Mutations in a minibinder against the molybdopterin synthase sulfur carrier subunit

The target is the molybdopterin synthase sulfur carrier subunit from green plants.

Target sequence, possibly a single domain of the protein: MESQGKENDNVVVDVLFFARAREIAGVSQMKLELRASSTTRDCVEELLSRFPGLEEIKGVLIVALNHEYVCEPSQLKHGDEVALIPPVSGG

Starting binder sequence: SKEEKVKEYREKLREAAKDPSKRKEAEKVLEDFVKFLRETPFKSLEENARAIAEILEEVRLGGKEMFYFFASLLNQ

Computed backbone of the complex, before any changes:
Amino acid sequence: MESQGKENDNVVVDVLFFARAREIAGVSQMKLELRASSTTRDCVEELLSRFPGLEEIKGVLIVALNHEYVCEPSQLKHGDEVALIPPVSGG
Amino acid sequence: SKEEKVKEYREKLREAAKDPSKRKEAEKVLEDFVKFLRETPFKSLEENARAIAEILEEVRLGGKEMFYFFASLLNQ
């Protein structure tokens, strides 16, 4: 059985949405397929495309990769967990 | 000051988060931090995000269980 013409080097990551990000996305978790060379930055850009409301918090969104805060874009691997954590809002 | 309170929370976490016998102490510090930030947020969202990121650096010492505990507090 030969390739179906799809890219076979993609990775699937688990995206977790917390707080305001969860409210905006309407889900607490989803799987996201990205190219094998993708970083956490690429992941966030794709999520902004799918959930434009995230633009509201884009500049203050905290990204954690496998339970660790990421300051710089980090390369993703299949099965990685990416958490989107916005700051708390007043009240 | 709010910055000094965050430093105090970080110091408490640095000691407690890496010691499993102090898990309840670390969880209490995280609960207090989130309550503090909700009741007296910084002037800008950027400052609030920075404070959370600083706390997350100490939460890392407690592993994924402490990360999920902290994240669950943020969801409240």
């Amino acid at each position: 059985m030969e390739s179906q013409g799809k890219e076979n080097d993609n990775v699937v990551v688990d995206v977790l949405f917390f707080a305001r990000a969860r409210e905006i996305a309407g889900v607490s978790q989803m799987k996201l397929e990205l190219r094998a060379s993708s970083t956490t930055r690429d992941c966030v850009e794709e999520l902004l495309s799918r959930f434009p409301g995230l633009e509201e918090i884009k500049g203050v969104l905290i990204v954690a990769l496998n339970h660790e805060y990421v300051c710089e874009p980090s390369q993703l691997k299949h099965g990685d967990e990416v958490a989107l954590i916005p700051p708390v809002s007043g009240g | 000051s709010k910055e000094e309170k965050v430093k105090e929370y970080r110091e408490k976490l640095r000691e407690a988060a890496k010691d499993p016998s102090k898990r309840k102490e670390a969880e209490k510090v995280l609960e207090d931090f989130v309550k503090f930030l909700r009741e007296t947020p910084f002037k800008s969202l950027e400052e609030n995000a920075r404070a959370i990121a600083e706390i997350l650096e100490e939460v890392r010492l407690g592993g994924k269980e402490m990360f999920y505990f902290f994240a669950s507090l943020l969801n409240q």

All structures and outcomes here are computed rather than measured, and real binding may differ.

The binder mutation Tyr68Lys is predicted to be damaging relative to the starting design. Tyr68, on helix 4, rests against target Leu16 and His67 and forms hydrogen bonds with target His67 and Glu81. With lysine there, the binder cannot be placed reliably on the target. Lysine could in principle pair with the glutamate, but its flexible chain is probably a poor substitute for a ring that both packs and positions a hydroxyl. The starting design is kept.

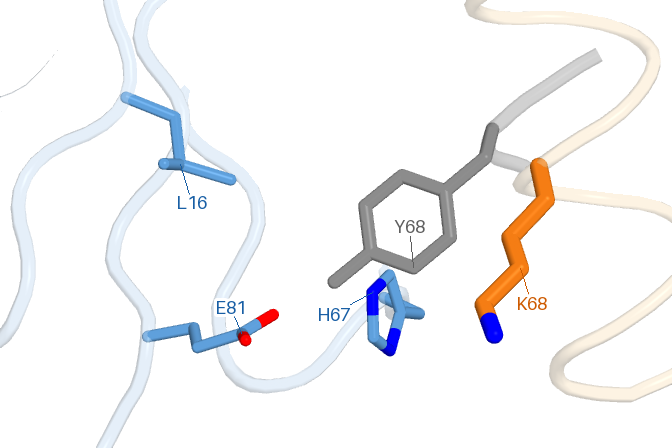
Tyr68Lys, with the old side chain in gray, the new one in orange, and target Leu16, His67 and Glu81 in blue. The close-ups each come from a single predicted structure, whose polar contacts are dashed; the description keeps to bonds found in a majority of the models.

Phe67Asp, also on helix 4, is predicted to be severely damaging. The binder's phenylalanine covers target Ala64, His67, Ala83 and Ile85, a mostly nonpolar patch, and the mutant has no dependable modelled arrangement. Aspartate likely leaves that patch unfilled while bringing a charge that is costly to bury.

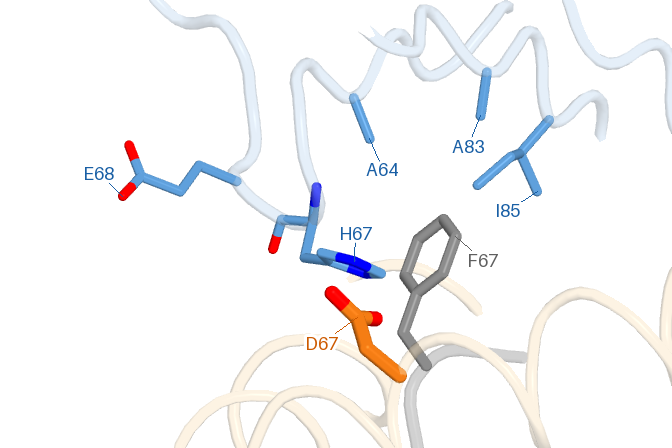
Phe67Asp beside target Ala64, His67, Glu68, Ala83 and Ile85.

Ala71Met is predicted to be strongly advantageous. Alanine at this helix 4 position touches only target Phe18, whereas methionine reaches target Ile85 as well. A long, flexible, nonpolar side chain plausibly fills space that alanine leaves open between them. Binder Phe67 loses its contact with target Ala83, apparently an affordable change. This mutant becomes the best design so far, and Met71 is carried forward.

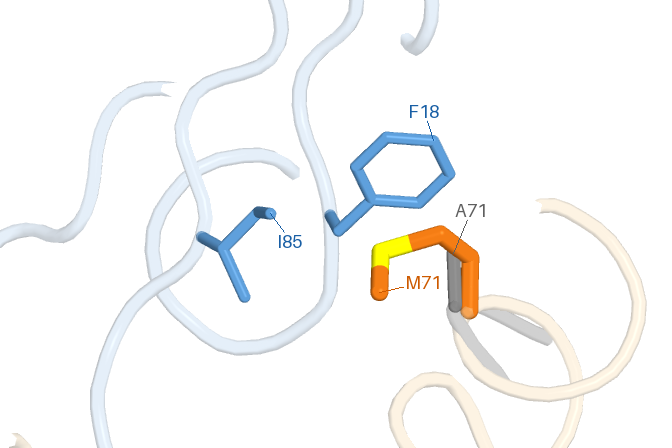
Ala71Met with target Phe18 and Ile85.

In the Met71 design, Leu45Glu is predicted to be tolerated, with essentially no change. Leu45, on binder helix 3, lies against target Val60, Pro87 and Ser89, while glutamate only grazes target Val60, Pro87 and Val88. The site may be exposed enough for the charge to stay in water. With nothing gained, leucine stays.

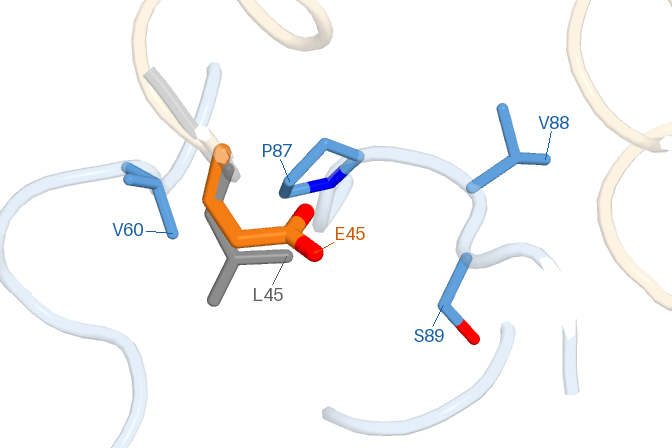
Leu45Glu near target Val60, Pro87, Val88 and Ser89.

At the same position, Leu45Ile is predicted to be damaging. Isoleucine keeps target Val60 and Pro87 but loses Ser89, and binder Asn48 comes into contact with target Pro87. These contacts do not explain why so conservative a change fares worse than glutamate, which gives up more packing.

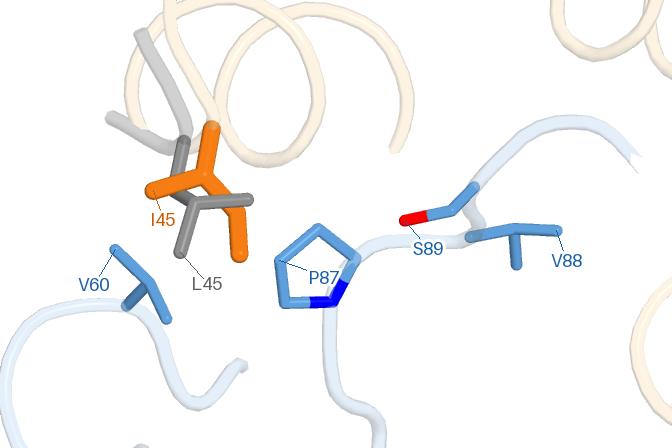
Leu45Ile near target Val60, Pro87, Val88 and Ser89.

For Met71Lys, the predicted effect is highly damaging. Lysine still lies on target Phe18 and adds a hydrogen bond to target Ser28, but no longer packs against target Ile85. Around it, binder Leu56 picks up target Ile85, binder Phe67 gains target Phe18 and Ala83, and binder Asn75 loses target Phe18. Since lysine and methionine have similar reach, the comparison suggests that position 71 needs nonpolar character as well as length.

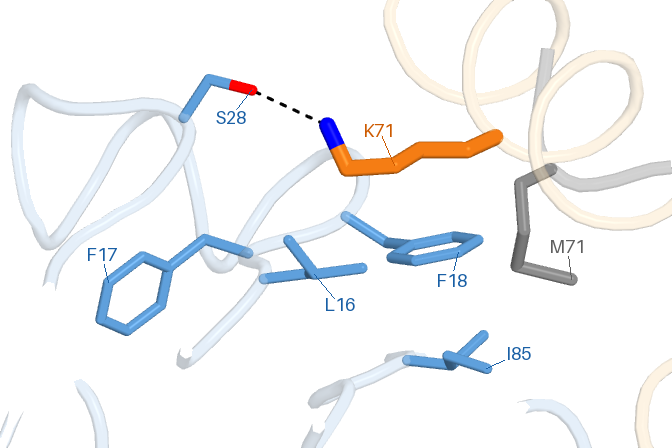
Met71Lys among target Leu16, Phe17, Phe18, Ser28 and Ile85.

Ala53Tyr, on helix 3, is predicted to be severely damaging. The binder's alanine sits against target Tyr69, and once it is replaced the prediction yields no trustworthy complex. The helix probably passes too close to the target here to accommodate an aromatic ring.

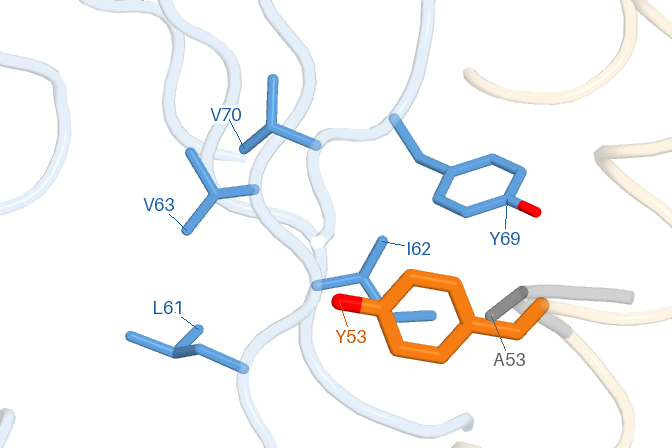
Ala53Tyr with target Leu61, Ile62, Val63, Tyr69 and Val70.

The Ala53Met mutation is predicted to be damaging, though less so than tyrosine. Methionine keeps target Tyr69 and adds target Ile62, and binder Glu57 gains a hydrogen bond to that same tyrosine. The added contacts do not make a better design. Both substitutions fit a tight space in which a flexible chain is less disruptive than a ring but alanine is most comfortable.

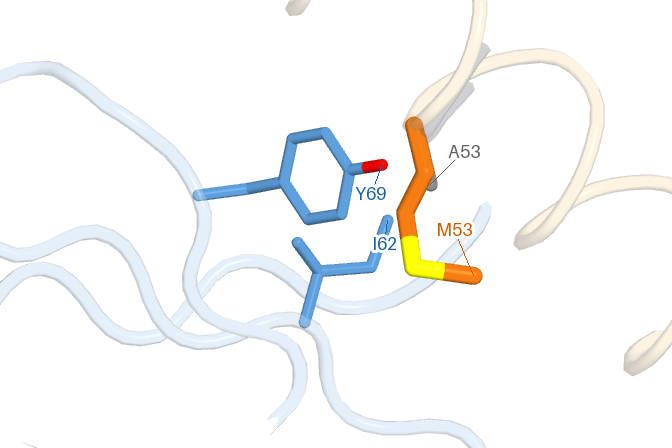
Ala53Met with target Ile62 and Tyr69.

Back on helix 4, Tyr68Asn is predicted to be strongly damaging. In the best design so far, binder Tyr68 both packs against and hydrogen bonds to target His67 and Glu81. The mutant's position on the target is left uncertain. Asparagine can form hydrogen bonds, but is likely too short to reach these partners and lacks the ring's packing surface.

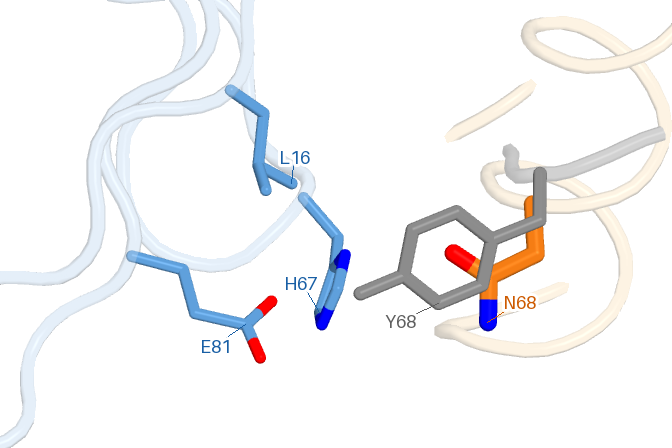
Tyr68Asn with target Leu16, His67 and Glu81.

Ser72Asn is predicted to be damaging. Neither serine nor asparagine at this helix 4 position has a consistent contact with the target, so the interface offers no explanation.

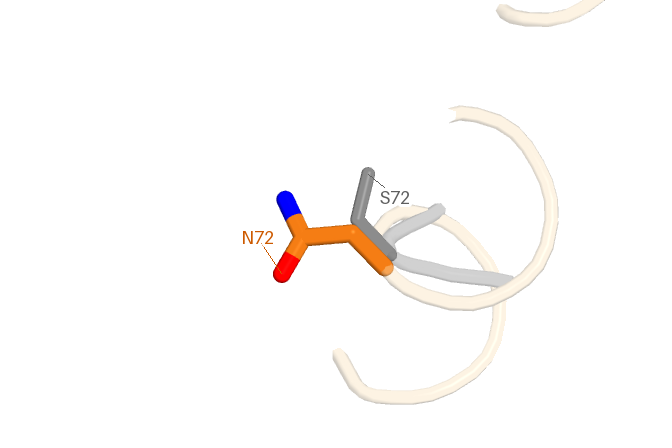
Ser72Asn, with no target residue near enough to draw.

A strongly damaging effect is predicted for Leu74Trp. Leucine, on binder helix 4, only brushes target Ala19, Ile85 and Val88. Tryptophan settles against target Val88, but binder Arg38 on helix 2 loses its own contact with that valine. The large ring may win its place by disturbing how the binder already holds this target loop.

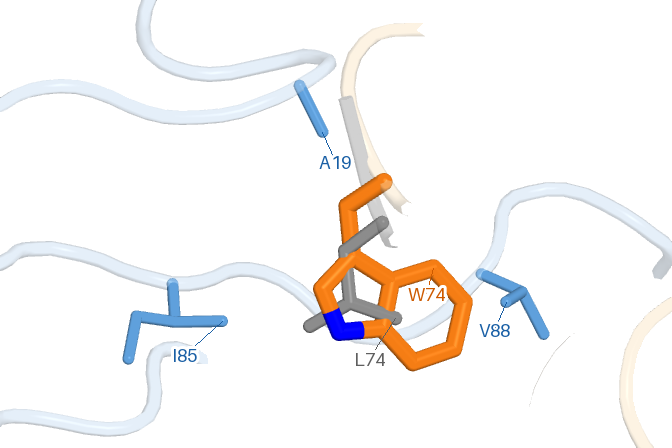
Leu74Trp near target Ala19, Ile85 and Val88.

Arg60Tyr, on helix 3, is predicted to be damaging. Both side chains lie against target Glu68, and in the mutant binder Asn48 also meets target Pro87. No salt bridge is modelled for the arginine, but its positive charge may still suit the acidic neighbor better than a neutral ring does.

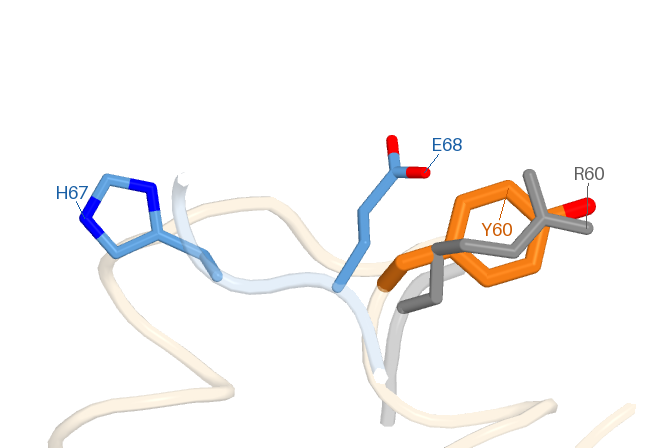
Arg60Tyr beside target His67 and Glu68.

Lys2Pro, at the start of helix 1, is predicted to be advantageous. Neither residue maintains contact with the target. Binder Asn48 gains packing against target Pro87, but this also happens with the damaging Leu45Ile and Arg60Tyr, so it is not a sufficient explanation. Proline often suits the first turn of a helix and might help the binder's own fold. The mutant becomes the best design so far, carrying Pro2 and Met71 forward.

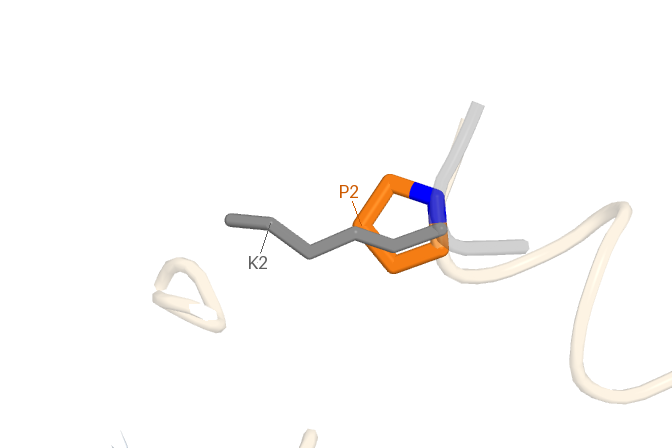
Lys2Pro, with no target residue near enough to draw.

On this background, Phe67Leu is predicted to be severely damaging. Binder Phe67 spans target Ala64, His67, Ala83 and Ile85, and with leucine no reliable binding geometry emerges. Taken with Phe67Asp, this suggests that being nonpolar is not enough and that the patch needs the breadth and flat shape of the ring.

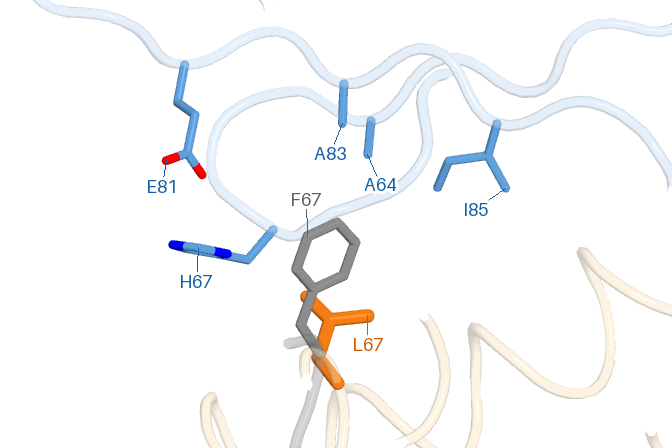
Phe67Leu with target Ala64, His67, Glu81, Ala83 and Ile85.

Glu57Met is predicted to be tolerated, leaving the design about level. The glutamate on binder helix 3 makes only glancing contact with target Tyr69, and methionine makes no lasting contact at all. The position appears to contribute little, and Glu57 is retained.

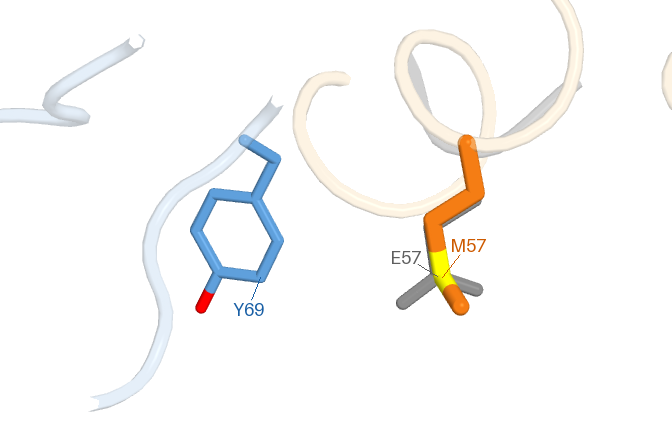
Glu57Met near target Tyr69.

With Tyr68Arg, the change is predicted to be highly damaging. Arginine forms a salt bridge with target Glu81 but gives up the tyrosine's packing and its hydrogen bond to target His67. Binder Leu56 also loses target Tyr69. As the lysine mutant hinted, a complementary charge does not seem to replace the combined fit of ring and hydroxyl.

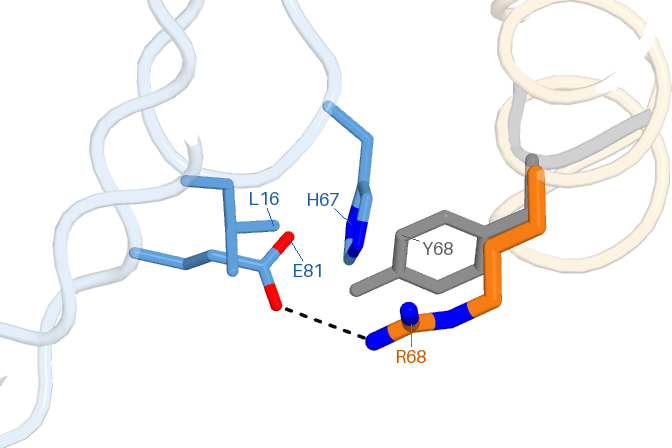
Tyr68Arg with target Leu16, His67 and Glu81.

Glu46Trp, on helix 3, is predicted to be strongly damaging. Tryptophan lies against target Val60, as glutamate does. Elsewhere, binder Ala49 gains target Pro87, binder Ala53 gains target Ile62, and binder Leu74 gains target Val88. These gains do not account for the outcome; the cost may come from the ring's bulk or from losing the charge.

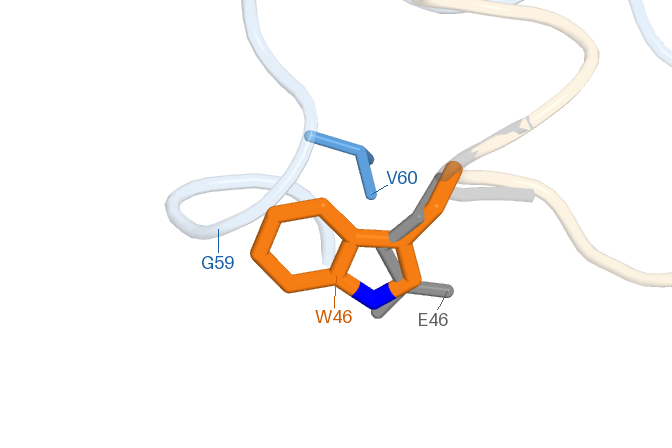
Glu46Trp beside target Gly59 and Val60.

Arg60Tyr, now made in the design containing Pro2, is again predicted to be damaging. Tyrosine preserves the arginine's packing against target Glu68, as before. The same result on both backgrounds is consistent with a preference for positive charge here.

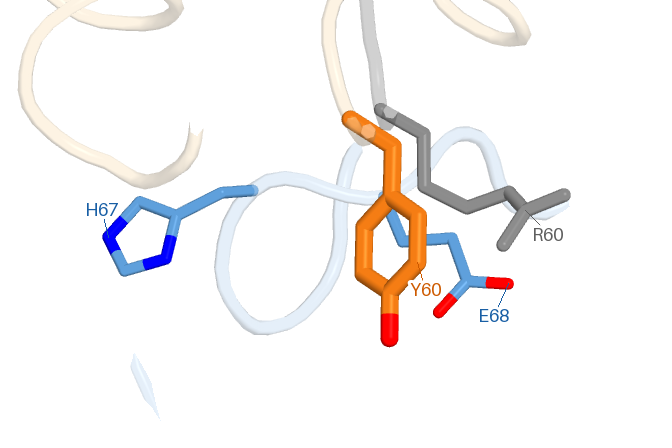
Arg60Tyr with target His67 and Glu68.

The best design overall is Lys2Pro/Ala71Met. Together these mutations are predicted to be strongly advantageous over the start, and the interface is modelled with confidence.

Final binder sequence: SPEEKVKEYREKLREAAKDPSKRKEAEKVLEDFVKFLRETPFKSLEENARAIAEILEEVRLGGKEMFYFFMSLLNQ

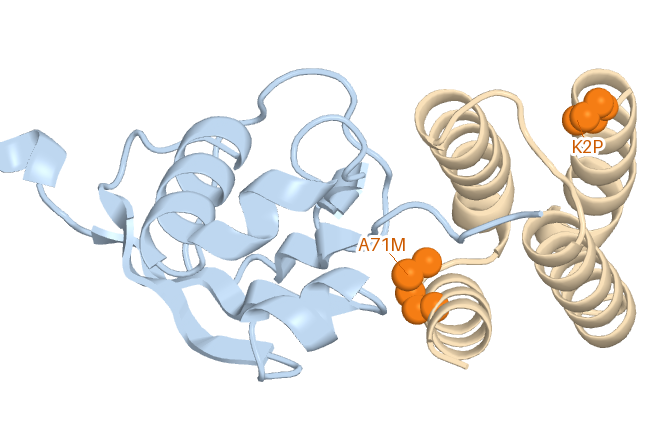
The whole final complex, with the target in pale blue, the binder in pale orange, and the side chains from Lys2Pro/Ala71Met as orange spheres.

The predictions favor a binder whose helix 4 covers the target's largely nonpolar strand surface. Binder position 67 prefers phenylalanine over target Ala64, His67, Ala83 and Ile85. Position 68 prefers tyrosine, which packs and hydrogen bonds with target His67 and Glu81. Position 71 benefits from a long nonpolar side chain, methionine, reaching target Phe18 and Ile85. Binder Asn75, never varied, adds contact with target Phe18 and a hydrogen bond to the backbone of target Ala19.

On helix 3, the predictions favor a small residue at 53 against target Tyr69, arginine over tyrosine at 60 beside target Glu68, and glutamate over tryptophan at 46. Binder Leu37, Arg38, Asn48 and Ile52 hold the target's Pro87 and Val88 loop, though their preferences are untested. There is some freedom at binder position 57, and at 45, which accepts glutamate but not isoleucine. Without steady target contact, proline is still favored at 2 and serine at 72. The changes to avoid are removing the rings at 67 and 68, putting lysine at 71, and adding bulk at 46, 53 or 74, even when the model shows new contacts.